Side-chain replacements in a minibinder against an RNase A-like domain

The target is an RNase A-like domain-containing protein from Geobacillus stearothermophilus.

Target sequence: MAKHVAQTDNDLIKRANGKEKSDATSYTNKNTAISVIDKTIKQNAEDIANWLLNTDIDTKTLLYTSKESIGKGVYRGEKNVHRDIRQAVTVLKRDPSAKEGFIILTSFPVLKWRGK

Starting binder: QEFFTFAEFAEAFRQMAKEGRDAQDEEMRALLKFVLTIVIRARLSDDDDDDDDDDTSRRAAFLLRRAYRAFRRFRRRLRRRRRRQ

Backbone model:
Amino acid sequence: MAKHVAQTDNDLIKRANGKEKSDATSYTNKNTAISVIDKTIKQNAEDIANWLLNTDIDTKTLLYTSKESIGKGVYRGEKNVHRDIRQAVTVLKRDPSAKEGFIILTSFPVLKWRGK
Amino acid sequence: QEFFTFAEFAEAFRQMAKEGRDAQDEEMRALLKFVLTIVIRARLSDDDDDDDDDDTSRRAAFLLRRAYRAFRRFRRRLRRRRRRQ
């Protein structure tokens, strides 16, 4: 999560042009990240329940679309900073010891959602 | 009232859903999915440091009480099915 919260433009440009060859994004701040994650879980509660009860799949990927900007990002290989990102991905991992049966594995804004 | 922690309650229902899934019990799976959905929706308020704890706690207790009643109805139904055998 740390690499996806309150990062500078230069941090993002470096990551997008570095070894990982992937888009680099960041939530505006920690409060935005927490709010987006909470809303994502609440909006998808039925799908999460179904995942936990009717599958054995280890992780669950959730999409959230905001009406307001939640962060900024740089496409891999580019230097232009996109400052009005409104979609986020949150990945849950099954964890029987956790309060709700899962933990939040990662969460980050996305420049372009490509899930089918 | 006999309420477990949130996680223990959710785990108990997940175990029963696994049994119902294995037995192809569509009604049981639907019931447990409904109950767990309520449990997940009650997980958090966006503000956990406020006096809103009382309202959040009452809502969680209400949802857990409903979950417990649904669980008891399922156990009664399961016992009835065993008698038919």

All structures and binding changes here are computed predictions, not laboratory measurements.

Problem. The starting binder is the first reference. In its helix 1, Glu11 grazes target Pro96 and Phe13 grazes target Leu53. Is Glu11Ile/Phe13Ile likely to gain or lose affinity?

Solution. Neither; predicted affinity holds, and the reference stays. Neither isoleucine keeps a steady contact, suggesting that the old contacts contribute little.

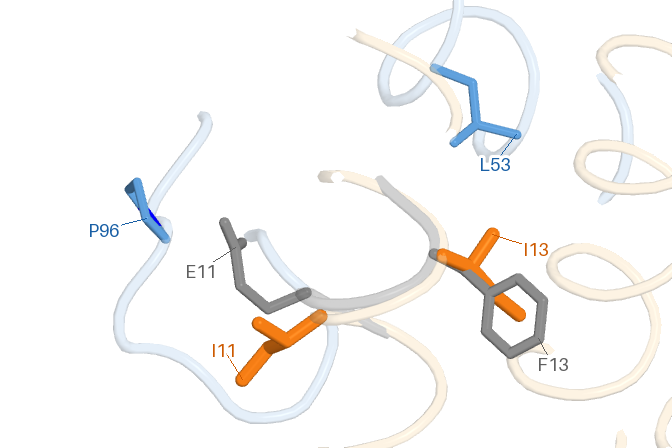
Glu11Ile/Phe13Ile near target Leu53 and Pro96, with old side chains gray, new ones orange and target residues blue. Only one of the repeated predictions is pictured each time, with dashes for its possible hydrogen bonds; the text follows the consensus of the predictions, so the two can differ.

Problem. Binder Phe6 rests on target Lys99 and Glu100, Glu11 grazes Pro96, and Leu36 covers Ala49, Leu52 and Leu53. Binder Arg43 forms salt bridges with target Asp38 and Glu100. Should we expect Phe6Tyr/Glu11Asp/Leu36Val/Arg43Met to boost binding?

Solution. No, expect a decline. The candidate cannot be placed reliably. Methionine cannot form salt bridges, which may matter, but no replacement is isolated.

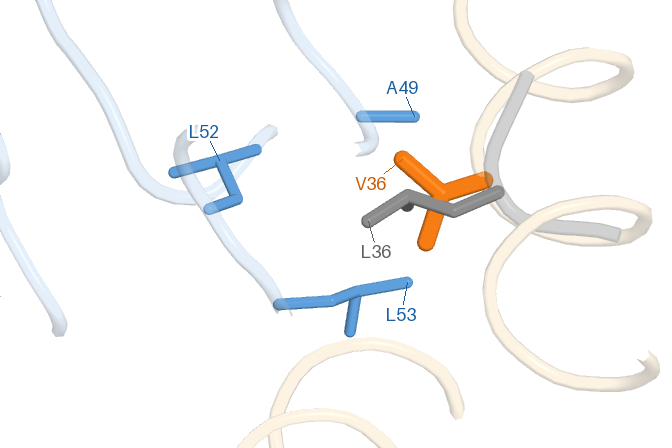
Leu36Val beside target Ala49, Leu52 and Leu53.

Problem. Binder Ala7 shares a backbone hydrogen bond with target Lys99, Arg14 lies against Leu52 and Leu53, and Thr37 against Ala45 and Glu46. Binder Leu44 has no steady partner. Is Ala7Tyr/Arg14Leu/Thr37Asn/Leu44Gln a gain, a loss or neutral?

Solution. A predicted loss. The modelled complex is too uncertain to reveal why.

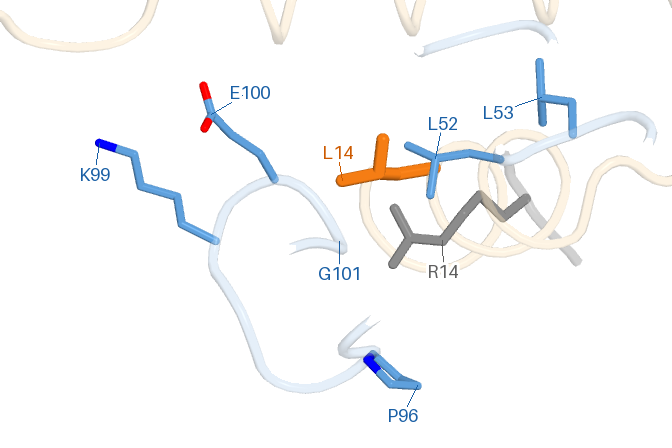
Arg14Leu, overlaid on the reference pose, near target Leu52, Leu53 and Pro96.

Problem. Binder Phe6 and Ala7 meet the target loop around Lys99, Arg41 brushes target Lys42 and Ala45, and Phe62 in helix 3 has no lasting contact. Tighter or looser binding after Phe6Val/Ala7Ser/Arg41Lys/Phe62Tyr?

Solution. Tighter, by prediction, and this candidate becomes the reference. Val6 meets target Glu100, Ser7 meets Pro96 and Lys41 meets Ala45, while Tyr62 stays unengaged. Binder Asp46 also reaches target Lys99. Helix 1 may fit the target loop better, though credit belongs to the whole set.

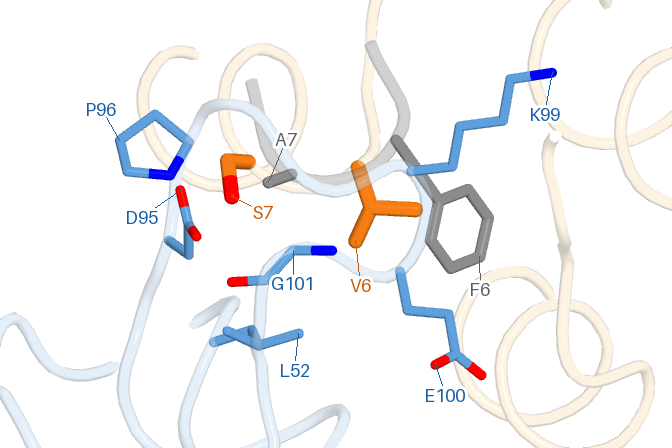
Phe6Val/Ala7Ser near target Pro96, Lys99 and Glu100, with the earlier binder overlaid on the candidate's pose.

Problem. Binder loop residue Asp46 now forms a salt bridge with target Lys99. How would Asp46Ser change the interaction?

Solution. Little change is predicted, so the reference stays. Serine gives up the contact, which suggests that this charge pair is dispensable, as salt bridges open to water often are.

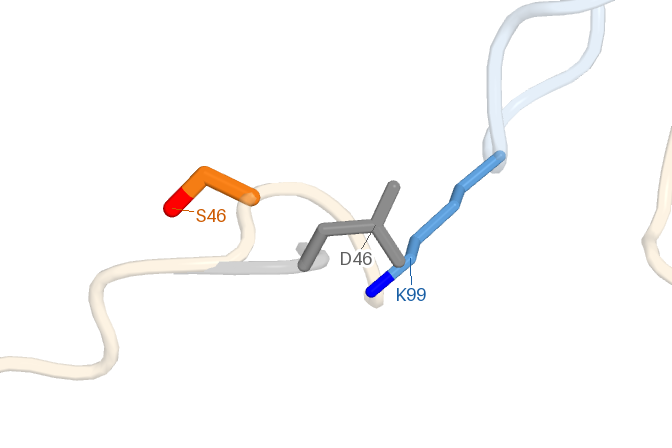
Asp46Ser beside target Lys99.

Problem. Ala10, in binder helix 1, touches target Leu52. Would Ala10Val outcompete the reference?

Solution. Yes, by a wide predicted margin, and it becomes the reference. Val10 reaches both target Leu52 and Leu53, its extra methyl groups probably burying more of this hydrophobic patch. Elsewhere, binder Arg14 gains a salt bridge with target Asp56, Val6 meets Gly101 and Lys33 meets Leu53, while binder Asp46 stops resting on Lys99.

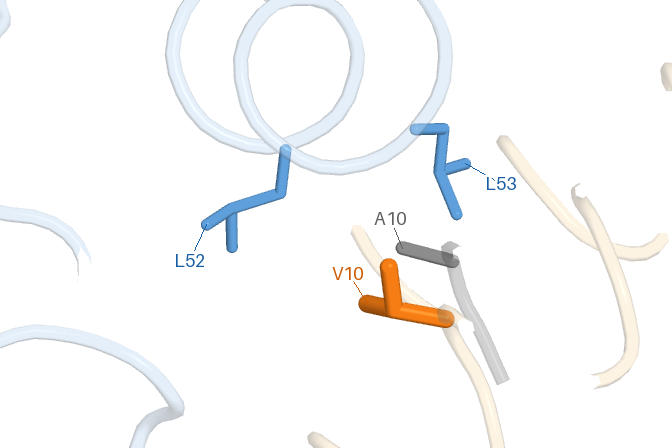
Ala10Val beside target Leu52 and Leu53.

Problem. Binder Arg14 pairs with target Asp56 and hydrogen-bonds to the backbone of Leu53 and Thr55, though it lies near the target's positive Arg94. Binder Leu44 skims target Lys99 and Glu100. Is Arg14Asp/Leu44Tyr likely to gain or lose affinity?

Solution. It is predicted to lose a great deal, and no dependable arrangement emerges. Aspartate cannot donate those hydrogen bonds and might repel target Asp56, but the tyrosine could also contribute.

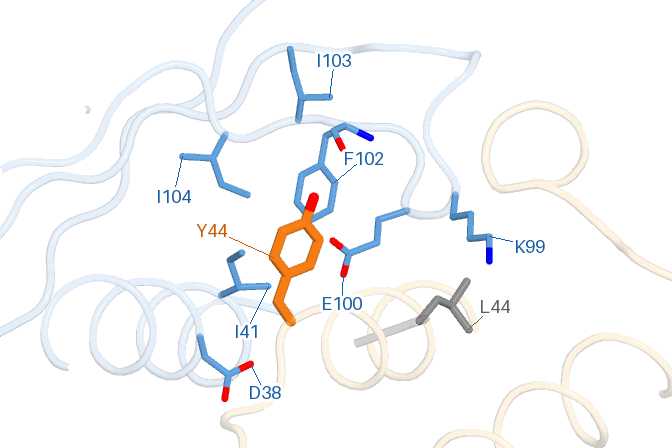
Leu44Tyr, overlaid on the reference pose, near target Asp38, Ile41, Glu100 and Phe102.

Problem. Binder Val6 touches target Glu100 and Gly101, and Ile40 in helix 2 nestles against Ala45, Ile48 and Ala49. Binder Arg43 bridges target Asp38 and Glu100, and Leu44 skims the target loop. Should we expect Val6Gln/Ile40Met/Arg43Lys/Leu44His to boost binding?

Solution. No, expect a steep decline. The binder's placement is uncertain, leaving the cause open. Keeping position 40 hydrophobic and position 43 positive is apparently not enough here.

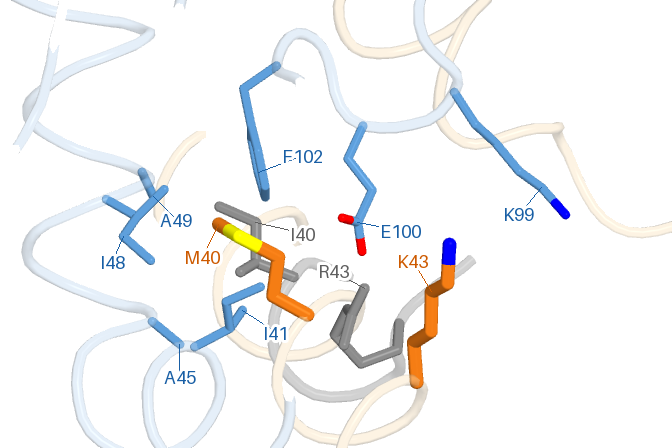
Ile40Met/Arg43Lys near target Ile41, Ala45, Ile48 and Glu100.

Problem. Neither Phe4, in a binder loop, nor Phe71, in helix 3, touches the target steadily. Is Phe4Pro/Phe71Tyr a gain, a loss or neutral?

Solution. A predicted gain, and it becomes the reference. Neither new residue engages the target, so contacts do not explain the result. Proline might steady the approach to helix 1, but that is conjecture.

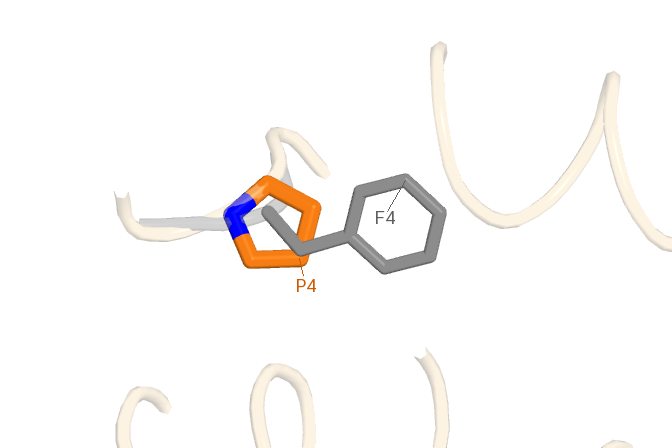
Phe4Pro, with no target residue close enough to draw.

Problem. Binder loop residue Leu44 now rests against target Lys99. Tighter or looser binding after Leu44Tyr?

Solution. Much looser, by prediction. Tyrosine touches target Asp38, Ile41, Glu100 and Phe102 and hydrogen-bonds to Glu100. However, binder Arg43 loses its salt bridge with Asp38, and the contacts of binder Val6 and Ser7 change. The ring may disrupt more valuable interactions than it adds.

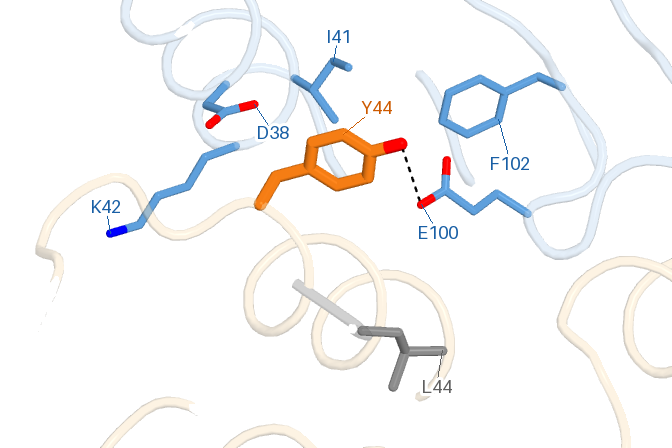
Leu44Tyr near target Asp38, Ile41, Glu100 and Phe102, with the reference overlaid on the candidate's pose.

Problem. Binder Arg14 holds target Asp56 and the backbone of Leu52 and Thr55. Binder Leu36 and Ile40 flank target Ala49, and Asp46 grazes Lys99. How would Arg14Glu/Leu36Ile/Ile40Leu/Asp46Ser change the interaction?

Solution. It is expected to weaken it greatly. The binder shifts: Ile36 keeps its partners and Leu40 reaches target Ile41 and Phe102, but Glu14 and Ser46 lack steady contacts, and Val6 and Ser7 lose theirs. Reversing the charge at position 14 may help unseat helix 1.

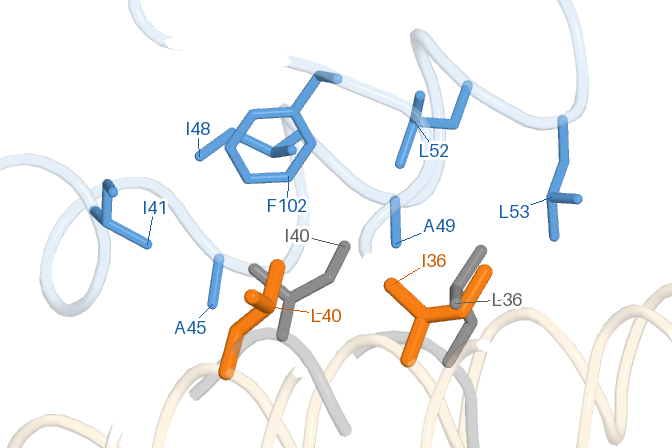
Leu36Ile/Ile40Leu near target Ile41, Ala45, Ile48, Ala49 and Leu53.

Problem. Binder Arg14 ties into target Asp56 and the nearby backbone, while Leu44 leans on Lys99. Would Arg14Met/Leu44Gln outcompete the reference?

Solution. No, it is predicted to lose badly. In a shifted pose, Met14 only brushes target Leu53, Gln44 has no steady partner, and binder Val6 and Ser7 lose their contacts. Losing arginine's polar bonds is a plausible cause, though the two effects cannot be separated.

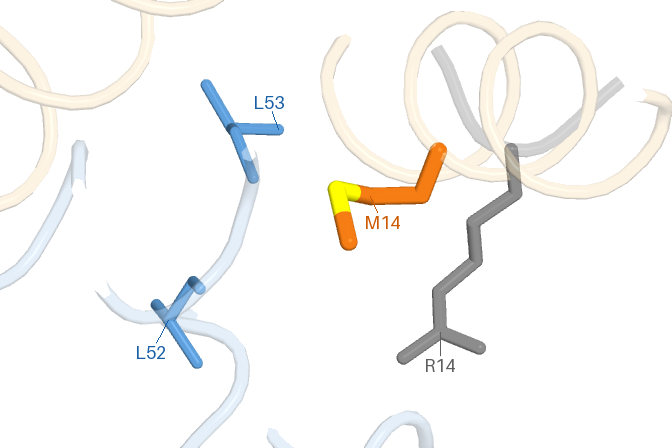
Arg14Met near target Leu52 and Leu53, with the reference overlaid on the candidate's pose.

Problem. Binder Ser7 touches target Pro96, Leu36 touches Ala49 and Leu53, Thr37 touches Ala45 and Glu46, and Arg43 bridges Asp38 and Glu100. Is Ser7Leu/Leu36Val/Thr37Asn/Arg43Asn likely to gain or lose affinity?

Solution. A large loss is predicted, with no trustworthy pose. Reduced packing along helix 2 and the missing positive charge could both contribute.

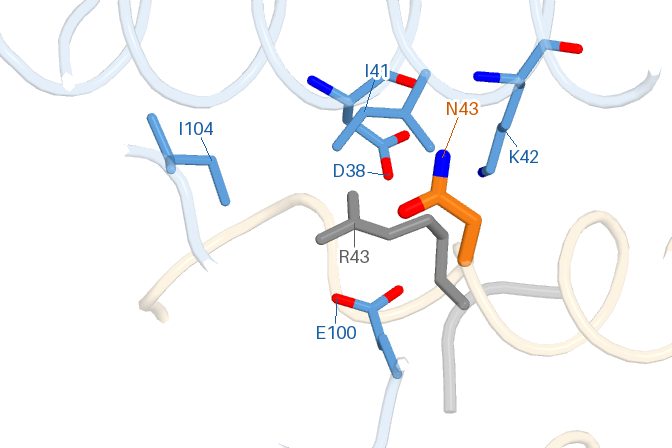
Arg43Asn, overlaid on the reference pose, near target Asp38, Ile41, Lys42 and Glu100.

Problem. Binder Phe13 now lies on target Leu53, Ile40 sits against Ala45, Ile48 and Ala49, and Leu44 and, faintly, Asp46 touch target Lys99. Should we expect Phe13Tyr/Ile40Ala/Leu44Tyr/Asp46Thr to boost binding?

Solution. No, expect a sharp decline. The new contacts cannot be read reliably. Leu44Tyr alone already does great predicted harm, so the cost of shrinking Ile40 remains unknown.

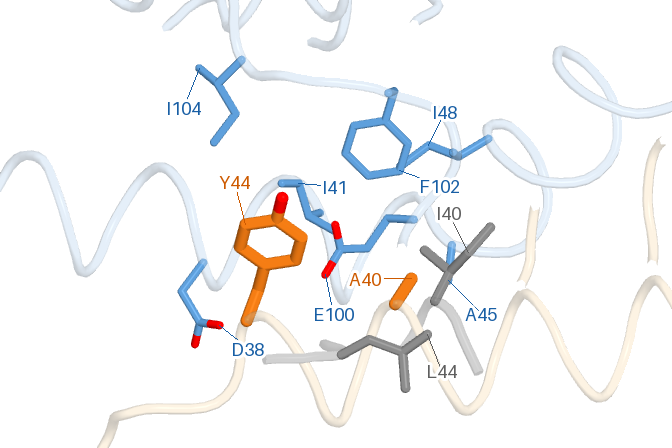
Ile40Ala/Leu44Tyr near target Asp38, Ile41, Ala45, Ile48 and Phe102.

Problem. Binder Phe13 touches target Leu53, and Arg43 lies along target Ile41 and Lys42 while making its salt bridges. Is Phe13Arg/Arg43Asn a gain, a loss or neutral?

Solution. A large predicted loss, with the binding geometry unresolved. Short, neutral asparagine probably cannot replace arginine between the target's acidic residues, and a charge beside target Leu53 may add to the cost.

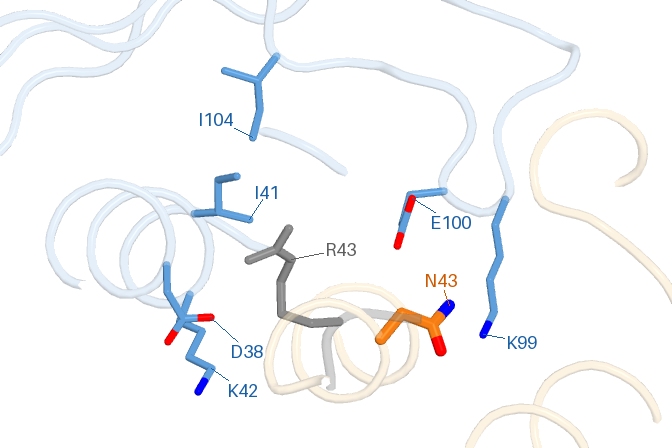
Arg43Asn near target Asp38, Ile41, Lys42 and Glu100.

Problem. Binder Leu44 contacts target Lys99. Tighter or looser binding after Leu44Phe?

Solution. Far looser, by prediction. The ring meets target Ile41, Glu100 and Phe102, while binder Arg43 loses Asp38, Ile41 and Lys42 and approaches the target's positive Lys99. Since tyrosine breaks the same salt bridge, aromatic bulk is a likelier cause than tyrosine's hydroxyl.

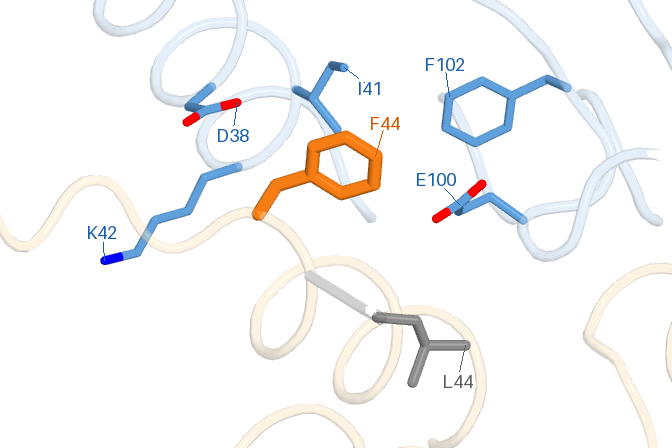
Leu44Phe near target Asp38, Ile41, Glu100 and Phe102, with the reference overlaid on the candidate's pose.

Problem. Binder Phe3, in a loop, and Met28, in helix 2, make no lasting target contact. Would Phe3Leu/Met28Leu outcompete the reference?

Solution. No, it is predicted to lose. Neither leucine engages the target, so the contacts offer no explanation.

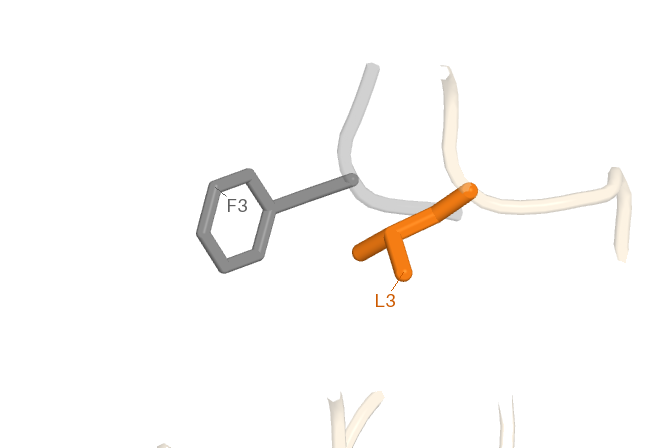
Phe3Leu, with the reference overlaid on the candidate's pose and no target residue close enough to draw.

The best design carries Phe4Pro/Phe6Val/Ala7Ser/Ala10Val/Arg41Lys/Phe62Tyr/Phe71Tyr. It is predicted to bind far better than the start, with a confidently modelled interface.

Final binder: QEFPTVSEFVEAFRQMAKEGRDAQDEEMRALLKFVLTIVIKARLSDDDDDDDDDDTSRRAAYLLRRAYRAYRRFRRRLRRRRRRQ

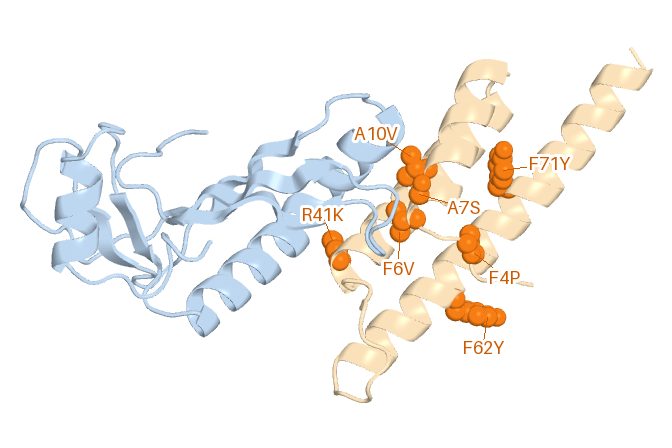
The final complex, with the target pale blue, the binder pale orange and side chains that differ from the start as orange spheres.

The predictions favor hydrophobic cover over the target helix from Ala45 to Leu53, supplied by binder Val10, Phe13, Leu36 and Ile40, with Thr37 and Lys41 alongside. Valine rather than alanine at position 10 is the clearest single improvement. Small residues at binder positions 6 and 7 appear to suit the target loop from Pro96 to Gly101.

Around this core, the predictions favor positive side chains facing target acids: binder Arg14 with Asp56 and the nearby backbone, Lys33 with Glu46, and Arg43 with Asp38 and Glu100. Every candidate replacing either arginine fares worse, though always with other replacements present. Binder Asp46 seems dispensable. The predictions favor keeping leucine at position 44 and avoiding aromatic rings there, which add contacts but appear to dislodge Arg43.